A lone proline sits at the start of a short helix in our target, a putative acyl carrier protein from Pseudomonas. Beside it lie an acidic loop and a longer helix rich in valine and isoleucine. This is the surface our binder, an antibody Fv, has to cover.

Here is the target: MNASVAQTCIESKVIALLSGYFPTSQGKIGRCSRLVEDLNVDSVDVVEIIIMLDEAFNVDLPPYQVEAWNSVSDIIHSVAAARGA

And here is the starting design: VH: QVQLQQPGAELVKPGASVKLSCKASGYTFTDHDIHWVKQRPGHGLEWIGEIDPEDGETNYNEKIQKKATLTADKSSSTAFMQLSSLTSEDSAVYYCARLSRSSLENVWGAGTTVTVSS VL: DILLTQSPAILSVSPGERVSFSCRASQSVWIALHWYQQRTNGSPRLLIKYNILLMSGIPSRFSGSGSGTDFTLSINSVESEDIANYYCQQRYENPTTFGSGTKLEIK

Structure prediction before any mutation:
């Protein structure tokens, strides 16, 4: 029960951080947004996003999870797992 | 400024134990794991293990004969590594470090030189 | 465990030369490969994180390239202050492992 509430708070904060990072001219970022296809994420962006999330959530994200990211939902799940999951 | 303070040297006899300290300052001690790394003269760096100061959870390098026991004291913001049954192969510099995979901060102590001699 | 092989063991060059340090992983580590500098009697100093992110305060003459299993650290114009040992580290999986190091000497 508490995990659902905690994940909703994490989701909102992740989306807010990503919305601030990307250009906002048509930015509608949601959990289903695709990193490459919708947001044009490249390797430099991935590293910057990792750093941004570490600072915001105090997490140390596993590289194998980050390597597998395809959508914002994947990012949210990685942060939730690192927070304790 | 984040700092990890280690004593400079320890001289110990074979068969004895030594407890190395790593005093953290400039951050909330329980927020970050402390890692320990061994460096023998003329050799590279070898990861020994890590400890989460919040709950005392440890992970050790299972491929290496376990010589180390990691502990942490929240009240003094100090991590400890006890090395037991010392031999000459344990003569090395031992570093404590905050080794983050996702942040910009990797902070290393200055290292403690352990010399095991008769 | 992921073995990191660094070559050569010693690089000896003149000031101003370009140098490259090789690190080869026994299996893919994606981009989770980091580079450290260690001067004589000093602690390791993180130079590059995730193969491409140059740490704050590190001169721009340092750069990283490669991915997967083959990685290169480059200094495009070596200075005397660059005399040190250089280590790669993978943090793709536990246990984290380091390469054996390459010593840079200046002629």
């Amino acid at each position: 029960m508490n995990a659902s509430v905690a994940q909703t708070c994490i989701e909102s904060k992740v989306i807010a951080l990503l919305s601030g990072y990307f250009p906002t001219s048509q930015g509608k970022i949601g959990r289903c947004s695709r990193l490459v296809e919708d947001l044009n994420v490249d390797s430099v962006d991935v590293v910057e996003i990792i750093i941004m999330l570490d600072e915001a959530f105090n997490v140390d994200l596993p590289p194998y999870q980050v390597e597998a990211w395809n959508s914002v939902s994947d990012i949210i799940h990685s942060v939730a797992a690192a927070r304790g999951a | 400024q984040v700092q990890l303070q280690q004593p400079g040297a320890e001289l110990v006899k074979p068969g004895a134990s030594v407890k190395l300290s790593c005093k953290a300052s400039g951050y909330t001690f329980t927020d970050h794991d402390i890692h320990w790394v061994k460096q023998r003269p003329g050799h590279g760096l070898e990861w020994i293990g890590e400890i989460d100061p919040e709950d005392g959870e440890t992970n050790y390098n299972e491929k290496i004969q376990k010589k180390a026991t990691l502990t942490a004291d929240k009240s003094s913001s100090t991590a400890f590594m006890q090395l037991s049954s010392l031999t000459s192969e344990d003569s090395a510099v031992y570093y404590c470090a905050r080794l983050s995979r996702s942040s910009l901060e990797n902070v290393w102590g200055a290292g403690t030189t352990v010399t095991v001699s008769s | 465990d992921i073995l990191l092989t660094q070559s050569p063991a010693i690089l000896s060059v003149s000031p101003g030369e370009r140098v490259s340090f090789s690190c080869r992983a026994s299996q893919s580590v994606w981009i989770a490969l980091h580079w450290y500098q260690q001067r004589t009697n000093g602690s390791p100093r993180l130079l590059i994180k995730y193969n491409i992110l140059l740490m704050s305060g590190i001169p721009s003459r340092f750069s990283g390239s490669g991915s997967g299993t083959d990685f290169t650290l480059s200094i495009n114009s070596v200075e005397s202050e660059d005399i040190a040992n250089y280590y790669c580290q993978q943090r793709y999986e536990n246990p984290t492992t380091f390469g054996s190091g390459t010593k840079l000497e200046i002629k």

Every structure and outcome you will see is computed, and nothing is measured. Numbering runs sequentially along each chain, without an antibody scheme. Antibody residues are marked heavy or light, and all others belong to the target.

At the outset, the light chain covers V44, V46, V47, I50 and the stretch from P63 to E67, while heavy CDR3 reaches D54 and D60. Each mutant is built on the best design so far, which we call the template.

## Light 31

We begin with light I31L, in CDR1, where the isoleucine only grazes V47. The binder with this change is predicted to outbind the starting design, and becomes the template. Leucine brushes S43 and V47, and neighbouring light W30 gains I50, though light Y92 loses its packing against E67. Moving the side chain's branch point may let the loop settle better.

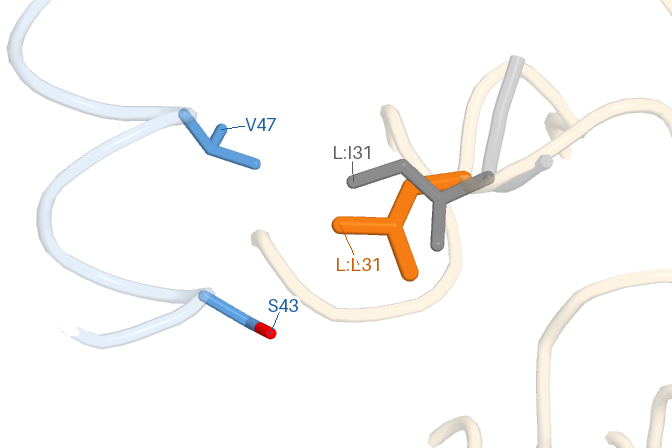
Light I31L near S43 and V47, with the old side chain gray, the new one orange and target residues blue. In every panel, a dashed line is a polar contact in that particular model; only those that persist from model to model count as bonds in the text.

## Heavy 101 and 102, light 50

Next comes heavy R101A/S102G with light Y50L. The arginine forms a salt bridge with D60 and hydrogen-bonds to the L61 backbone, the serine skims I51 and E55, and the tyrosine rests on V47 and I50. The modelled interaction is far weaker than the template's. The arginine's bonds vanish and leucine reaches only V47, so the smaller side chains probably leave too much uncovered.

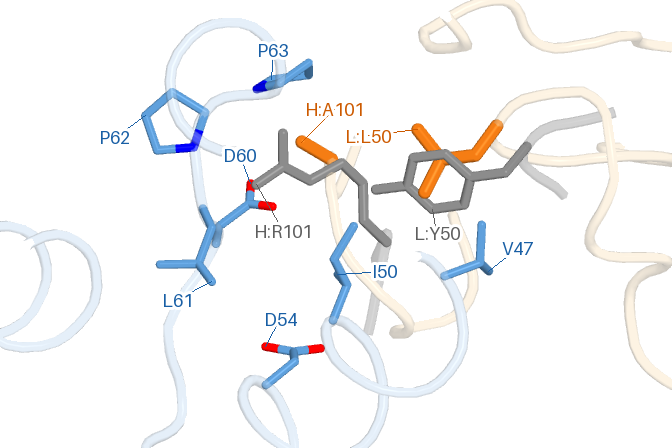
Heavy R101A and light Y50L with V47, I50, D60 and L61.

## Heavy 103, light 50

Heavy S103Y with light Y50T replaces a serine grazing E55 and that same tyrosine. This mutant is predicted to be a much worse binder than the template. The new tyrosine finds I50, but threonine hardly reaches V47, and light W30 loses I50. A ring added on one chain apparently cannot replace a ring removed from the other.

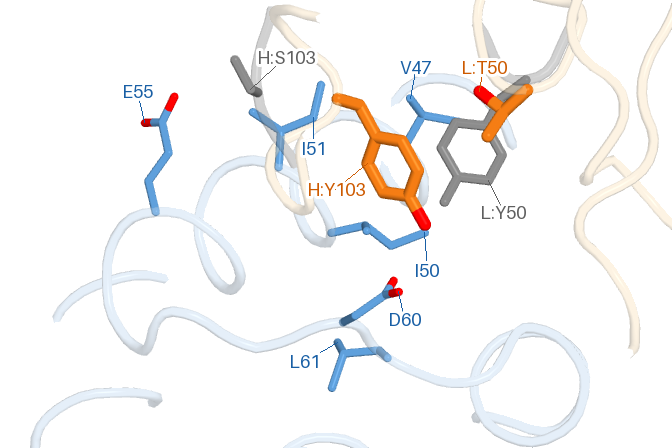
Heavy S103Y and light Y50T around V47, I50 and E55.

## Heavy 99 and 101, light 55

Now take heavy L99F/R101P with light M55E. Of the old residues, only the arginine holds the target steadily, at D60 and L61. The mutant is a stronger binder than the template in the model, and we carry all three changes forward.

Proline lies against I50, D54 and D60, and the heavy S102 backbone gains a hydrogen bond to D54. Phenylalanine brushes D60, glutamate makes no steady contact, and light W30 loses I50. So the arginine's salt bridge is dispensable here. Proline may stiffen the loop in a useful shape, but we cannot separate the three changes.

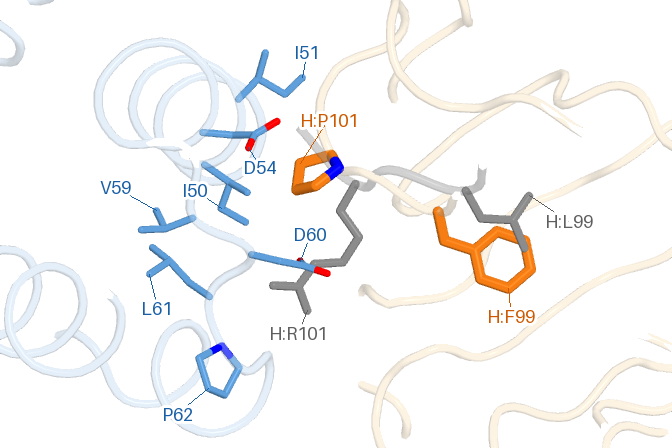
Heavy R101P/L99F beside I50, D54 and D60.

## Light 32

Light A32T alters an alanine sitting against P63. The computed result is essentially unaltered binding, so we keep the alanine. Threonine still meets P63, while light Y92 loses Y64. There seems to be room for a little more bulk, with no net benefit.

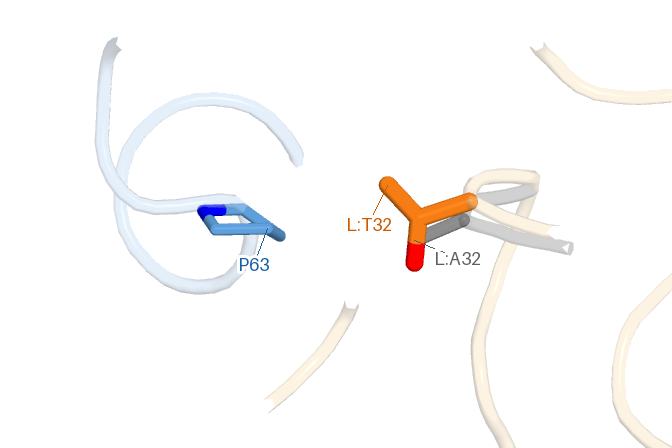
Light A32T beside P63.

## Heavy 32, light 50 and 53

In heavy H32I with light Y50R/L53Y, the histidine grazes N58, while the light pair covers V47, I50 and I51. The binder is predicted to underperform the template badly. It has no reliable placement on the target, so we cannot read new contacts. A charge on this hydrophobic patch is one plausible cause.

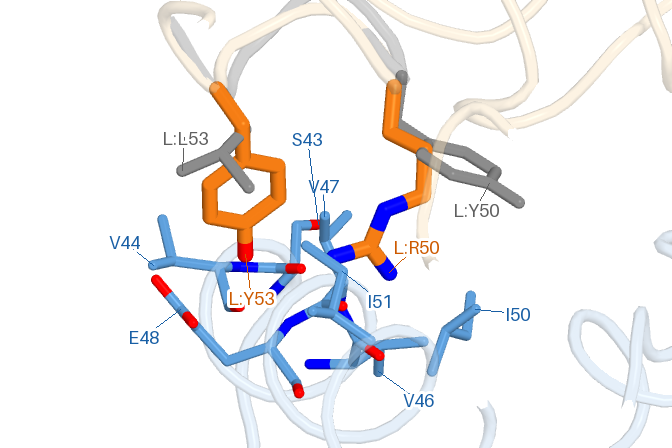
Light Y50R/L53Y laid onto the template's pose, near V47, I50 and I51.

## Light 53 and 92

Consider light L53E/Y92S. The leucine covers V47 and I51, and the tyrosine lies on P63 and Y64 while hydrogen-bonding to E67. The predicted interaction is far weaker than the template's, with no dependable pose. Glutamate would face hydrophobic side chains on an already acidic protein, and serine is probably too short to replace the ring.

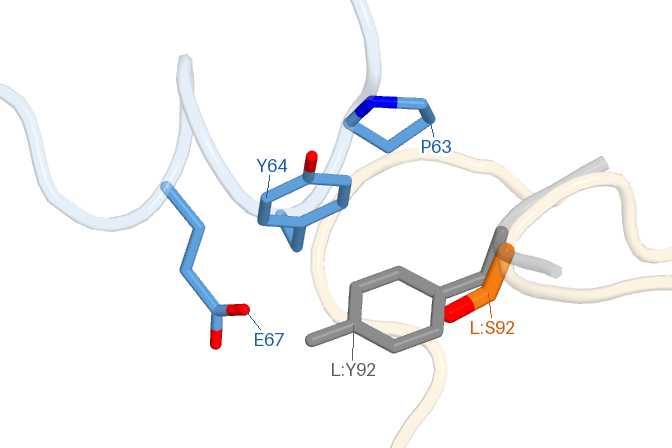
Light Y92S overlaid on the template's pose, with P63, Y64 and E67.

## Light 50 and 92

Light Y50L/Y92F changes the tyrosines over V47 and I50 and over P63, Y64 and E67. We get a much worse predicted binder, whose position is uncertain. Phenylalanine cannot hydrogen-bond to E67, but light Y50L has already featured in a large drop, so we cannot single out the missing hydroxyl.

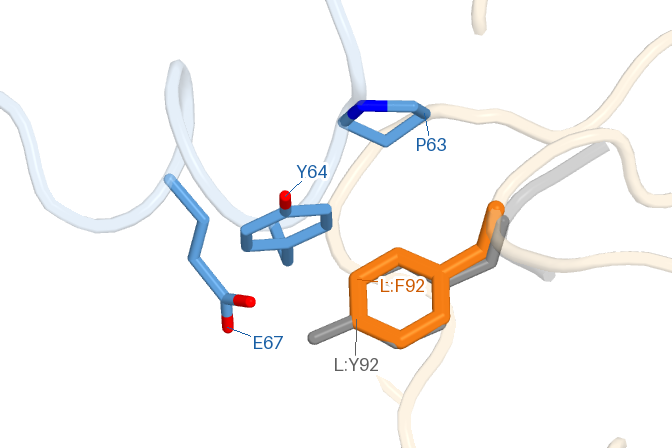
Light Y92F placed on the template's pose, beside P63, Y64 and E67.

## Heavy 102, light 30

Heavy S102K with light W30Y changes the serine whose backbone bonds to D54 and the tryptophan spanning V46, P63, V66 and E67. This mutant is modelled as far weaker than the template and finds no convincing pose. Tyrosine may be too small for that span, or lysine too long for the serine's place.

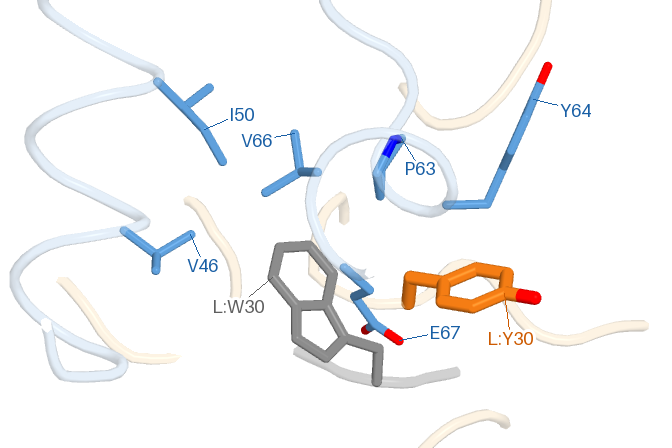
Light W30Y among V46, P63, V66 and E67.

## Heavy 102, light 52

Heavy S102N with light I52Y pairs that serine with an isoleucine on S43, V44 and V47. Computed binding falls sharply. Asparagine meets D54 and hydrogen-bonds to D60, but the backbone bond to D54 goes, and heavy P101 loses both aspartates. Tyrosine keeps V44 and V47. The new bond may come at the cost of the loop's fit.

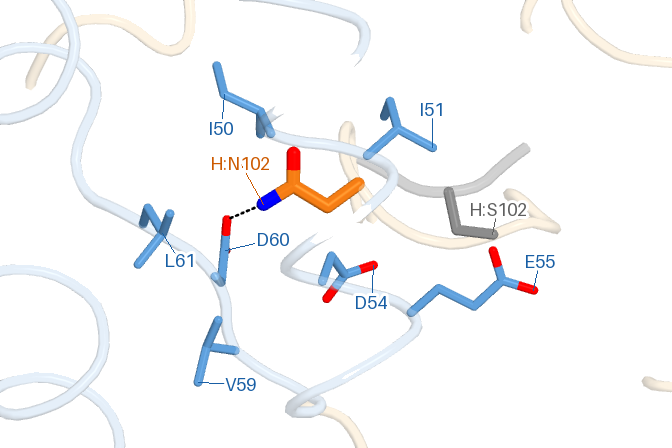
Heavy S102N near D54 and D60.

## Heavy 101 and 102, light 31

Heavy P101R/S102V with light L31G replaces the proline on I50, D54 and D60, the serine at D54, and a leucine now resting on S43. The binder is expected to fall far short of the template, and its pose is unresolved. Removing proline and adding glycine could loosen both loops.

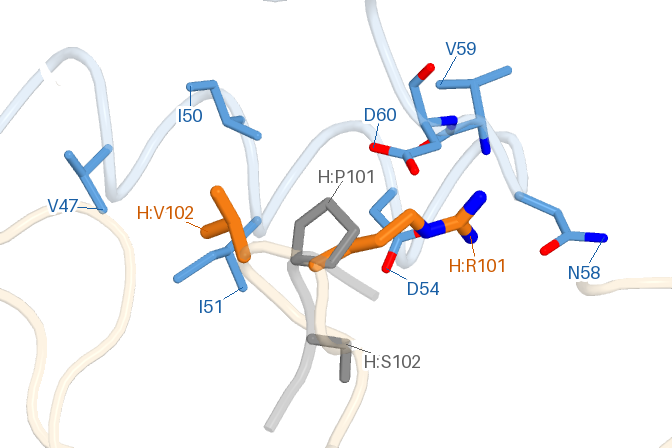
Heavy P101R/S102V laid onto the template's pose, near I50, D54 and D60.

## Light 31 and 92

With light L31Y/Y92K, we change the leucine on S43 and the tyrosine on P63, Y64 and E67. The predicted interaction is much weaker than the template's, and no pose is trustworthy. Lysine could in principle pair with E67, but it offers no flat face to P63.

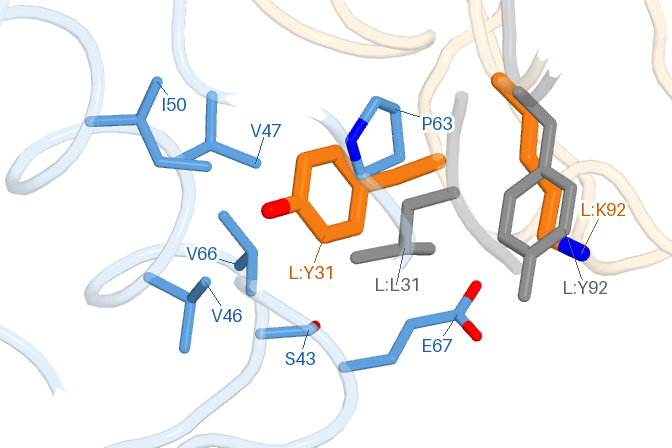
Light Y92K/L31Y with S43, P63 and E67.

## Light 31, 32 and 92

Light L31F/A32L/Y92R changes those two positions plus the alanine against P63. This is a far worse binder in the model, again without a settled placement. The bulkier CDR1 residues may crowd the interface, and arginine, like lysine, gives up the ring.

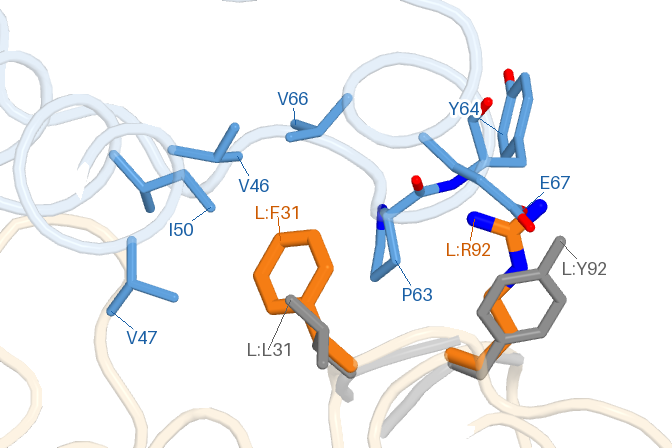
Light L31F/Y92R overlaid on the template's pose, near V46, P63 and E67.

## Light 31 and 50

Light L31T/Y50K alters the contacts with S43, V47 and I50. The mutant is predicted to be much weaker than the template, with no reliable pose. Although the target is acidic overall, this particular patch is hydrophobic and probably suits lysine poorly.

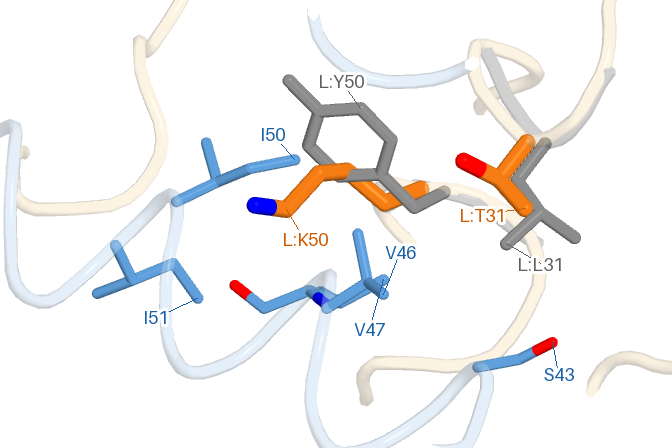
Light Y50K/L31T placed on the template's pose, with S43, V47 and I50.

## Light 30 and 91

Light W30D/R91L replaces the tryptophan across V46, P63, V66 and E67, and an arginine just brushing P63. The calculation gives far weaker binding and no clear placement. Aspartate would strip away hydrophobic cover and bring a like charge toward E67, while the loss of arginine could add to the damage.

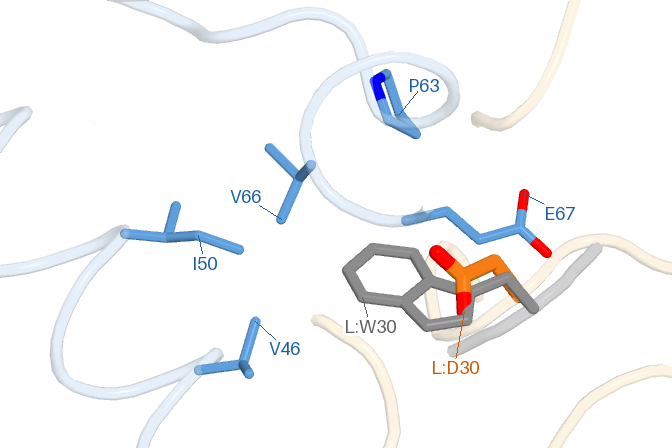
Light W30D laid onto the template's pose, among V46, P63, V66 and E67.

## Heavy 31, 102 and 106

In heavy D31S/S102R/N106D, the aspartate rests on N58, the serine bonds to D54, and the asparagine has no steady partner. The binder is predicted to trail the template by a wide margin. Yet arginine lies along D54, V59 and D60, hydrogen-bonding to N58 and the V59 backbone. The other new residues make no steady contact, and the backbone bond to D54 is gone. Extra contacts need not mean a better design.

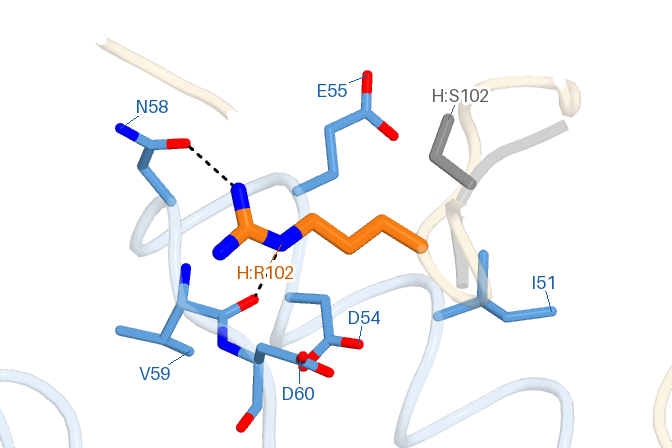
Heavy S102R with D54, N58, V59 and D60.

## Heavy 31 and 105

Heavy D31Q/E105M changes the aspartate on N58 and a glutamate with no steady contact. The modelled interaction is stronger than the template's, and both changes stay. Glutamine only grazes N58, and methionine has no lasting partner. Light W30 regains I50, while light A32 loses P63. These contacts explain little, but removing two negative charges may ease repulsion from the acidic target.

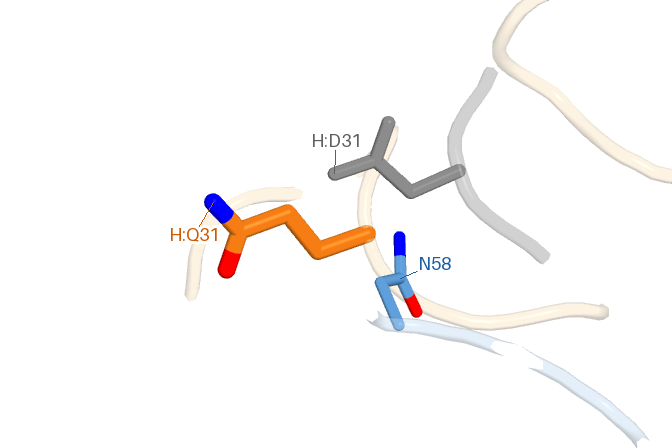
Heavy D31Q beside N58.

## The design and its target

That mutant is our overall best. It carries heavy D31Q/L99F/R101P/E105M and light I31L/M55E, has a confidently modelled interface, and is predicted to bind far better than the starting design.

Here is its sequence: VH: QVQLQQPGAELVKPGASVKLSCKASGYTFTQHDIHWVKQRPGHGLEWIGEIDPEDGETNYNEKIQKKATLTADKSSSTAFMQLSSLTSEDSAVYYCARFSPSSLMNVWGAGTTVTVSS VL: DILLTQSPAILSVSPGERVSFSCRASQSVWLALHWYQQRTNGSPRLLIKYNILLESGIPSRFSGSGSGTDFTLSINSVESEDIANYYCQQRYENPTTFGSGTKLEIK

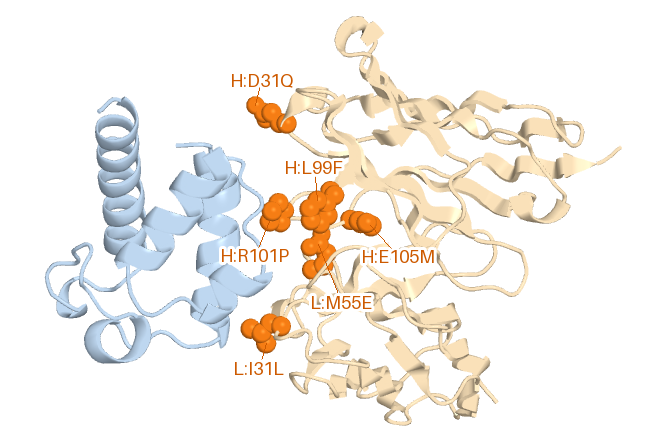
The final complex, with the target pale blue, the binder pale orange and side chains that differ from the start as orange spheres.

So what does this target want? The predictions favor broad aromatic cover: light W30 across V46, I50, P63, V66 and E67, light Y50 on V47 and I50, and light Y92 on P63 and Y64 with its hydrogen bond to E67. Around these, they favor aliphatic side chains at light 31, 52 and 53, against S43, V44 and V47, and a small one at light 32.

At the acidic loop, they favor compact heavy P101 and S102, with the serine hydrogen-bonding to D54. Light R91 supplies a salt bridge to D60 in the final model, and less negative charge on the heavy chain may help.

Avoid shrinking the aromatics, putting charge over the hydrophobic helix, or enlarging heavy 102. Those changes always came with others, so individual blame is uncertain, but every mutant carrying one is predicted to bind far worse.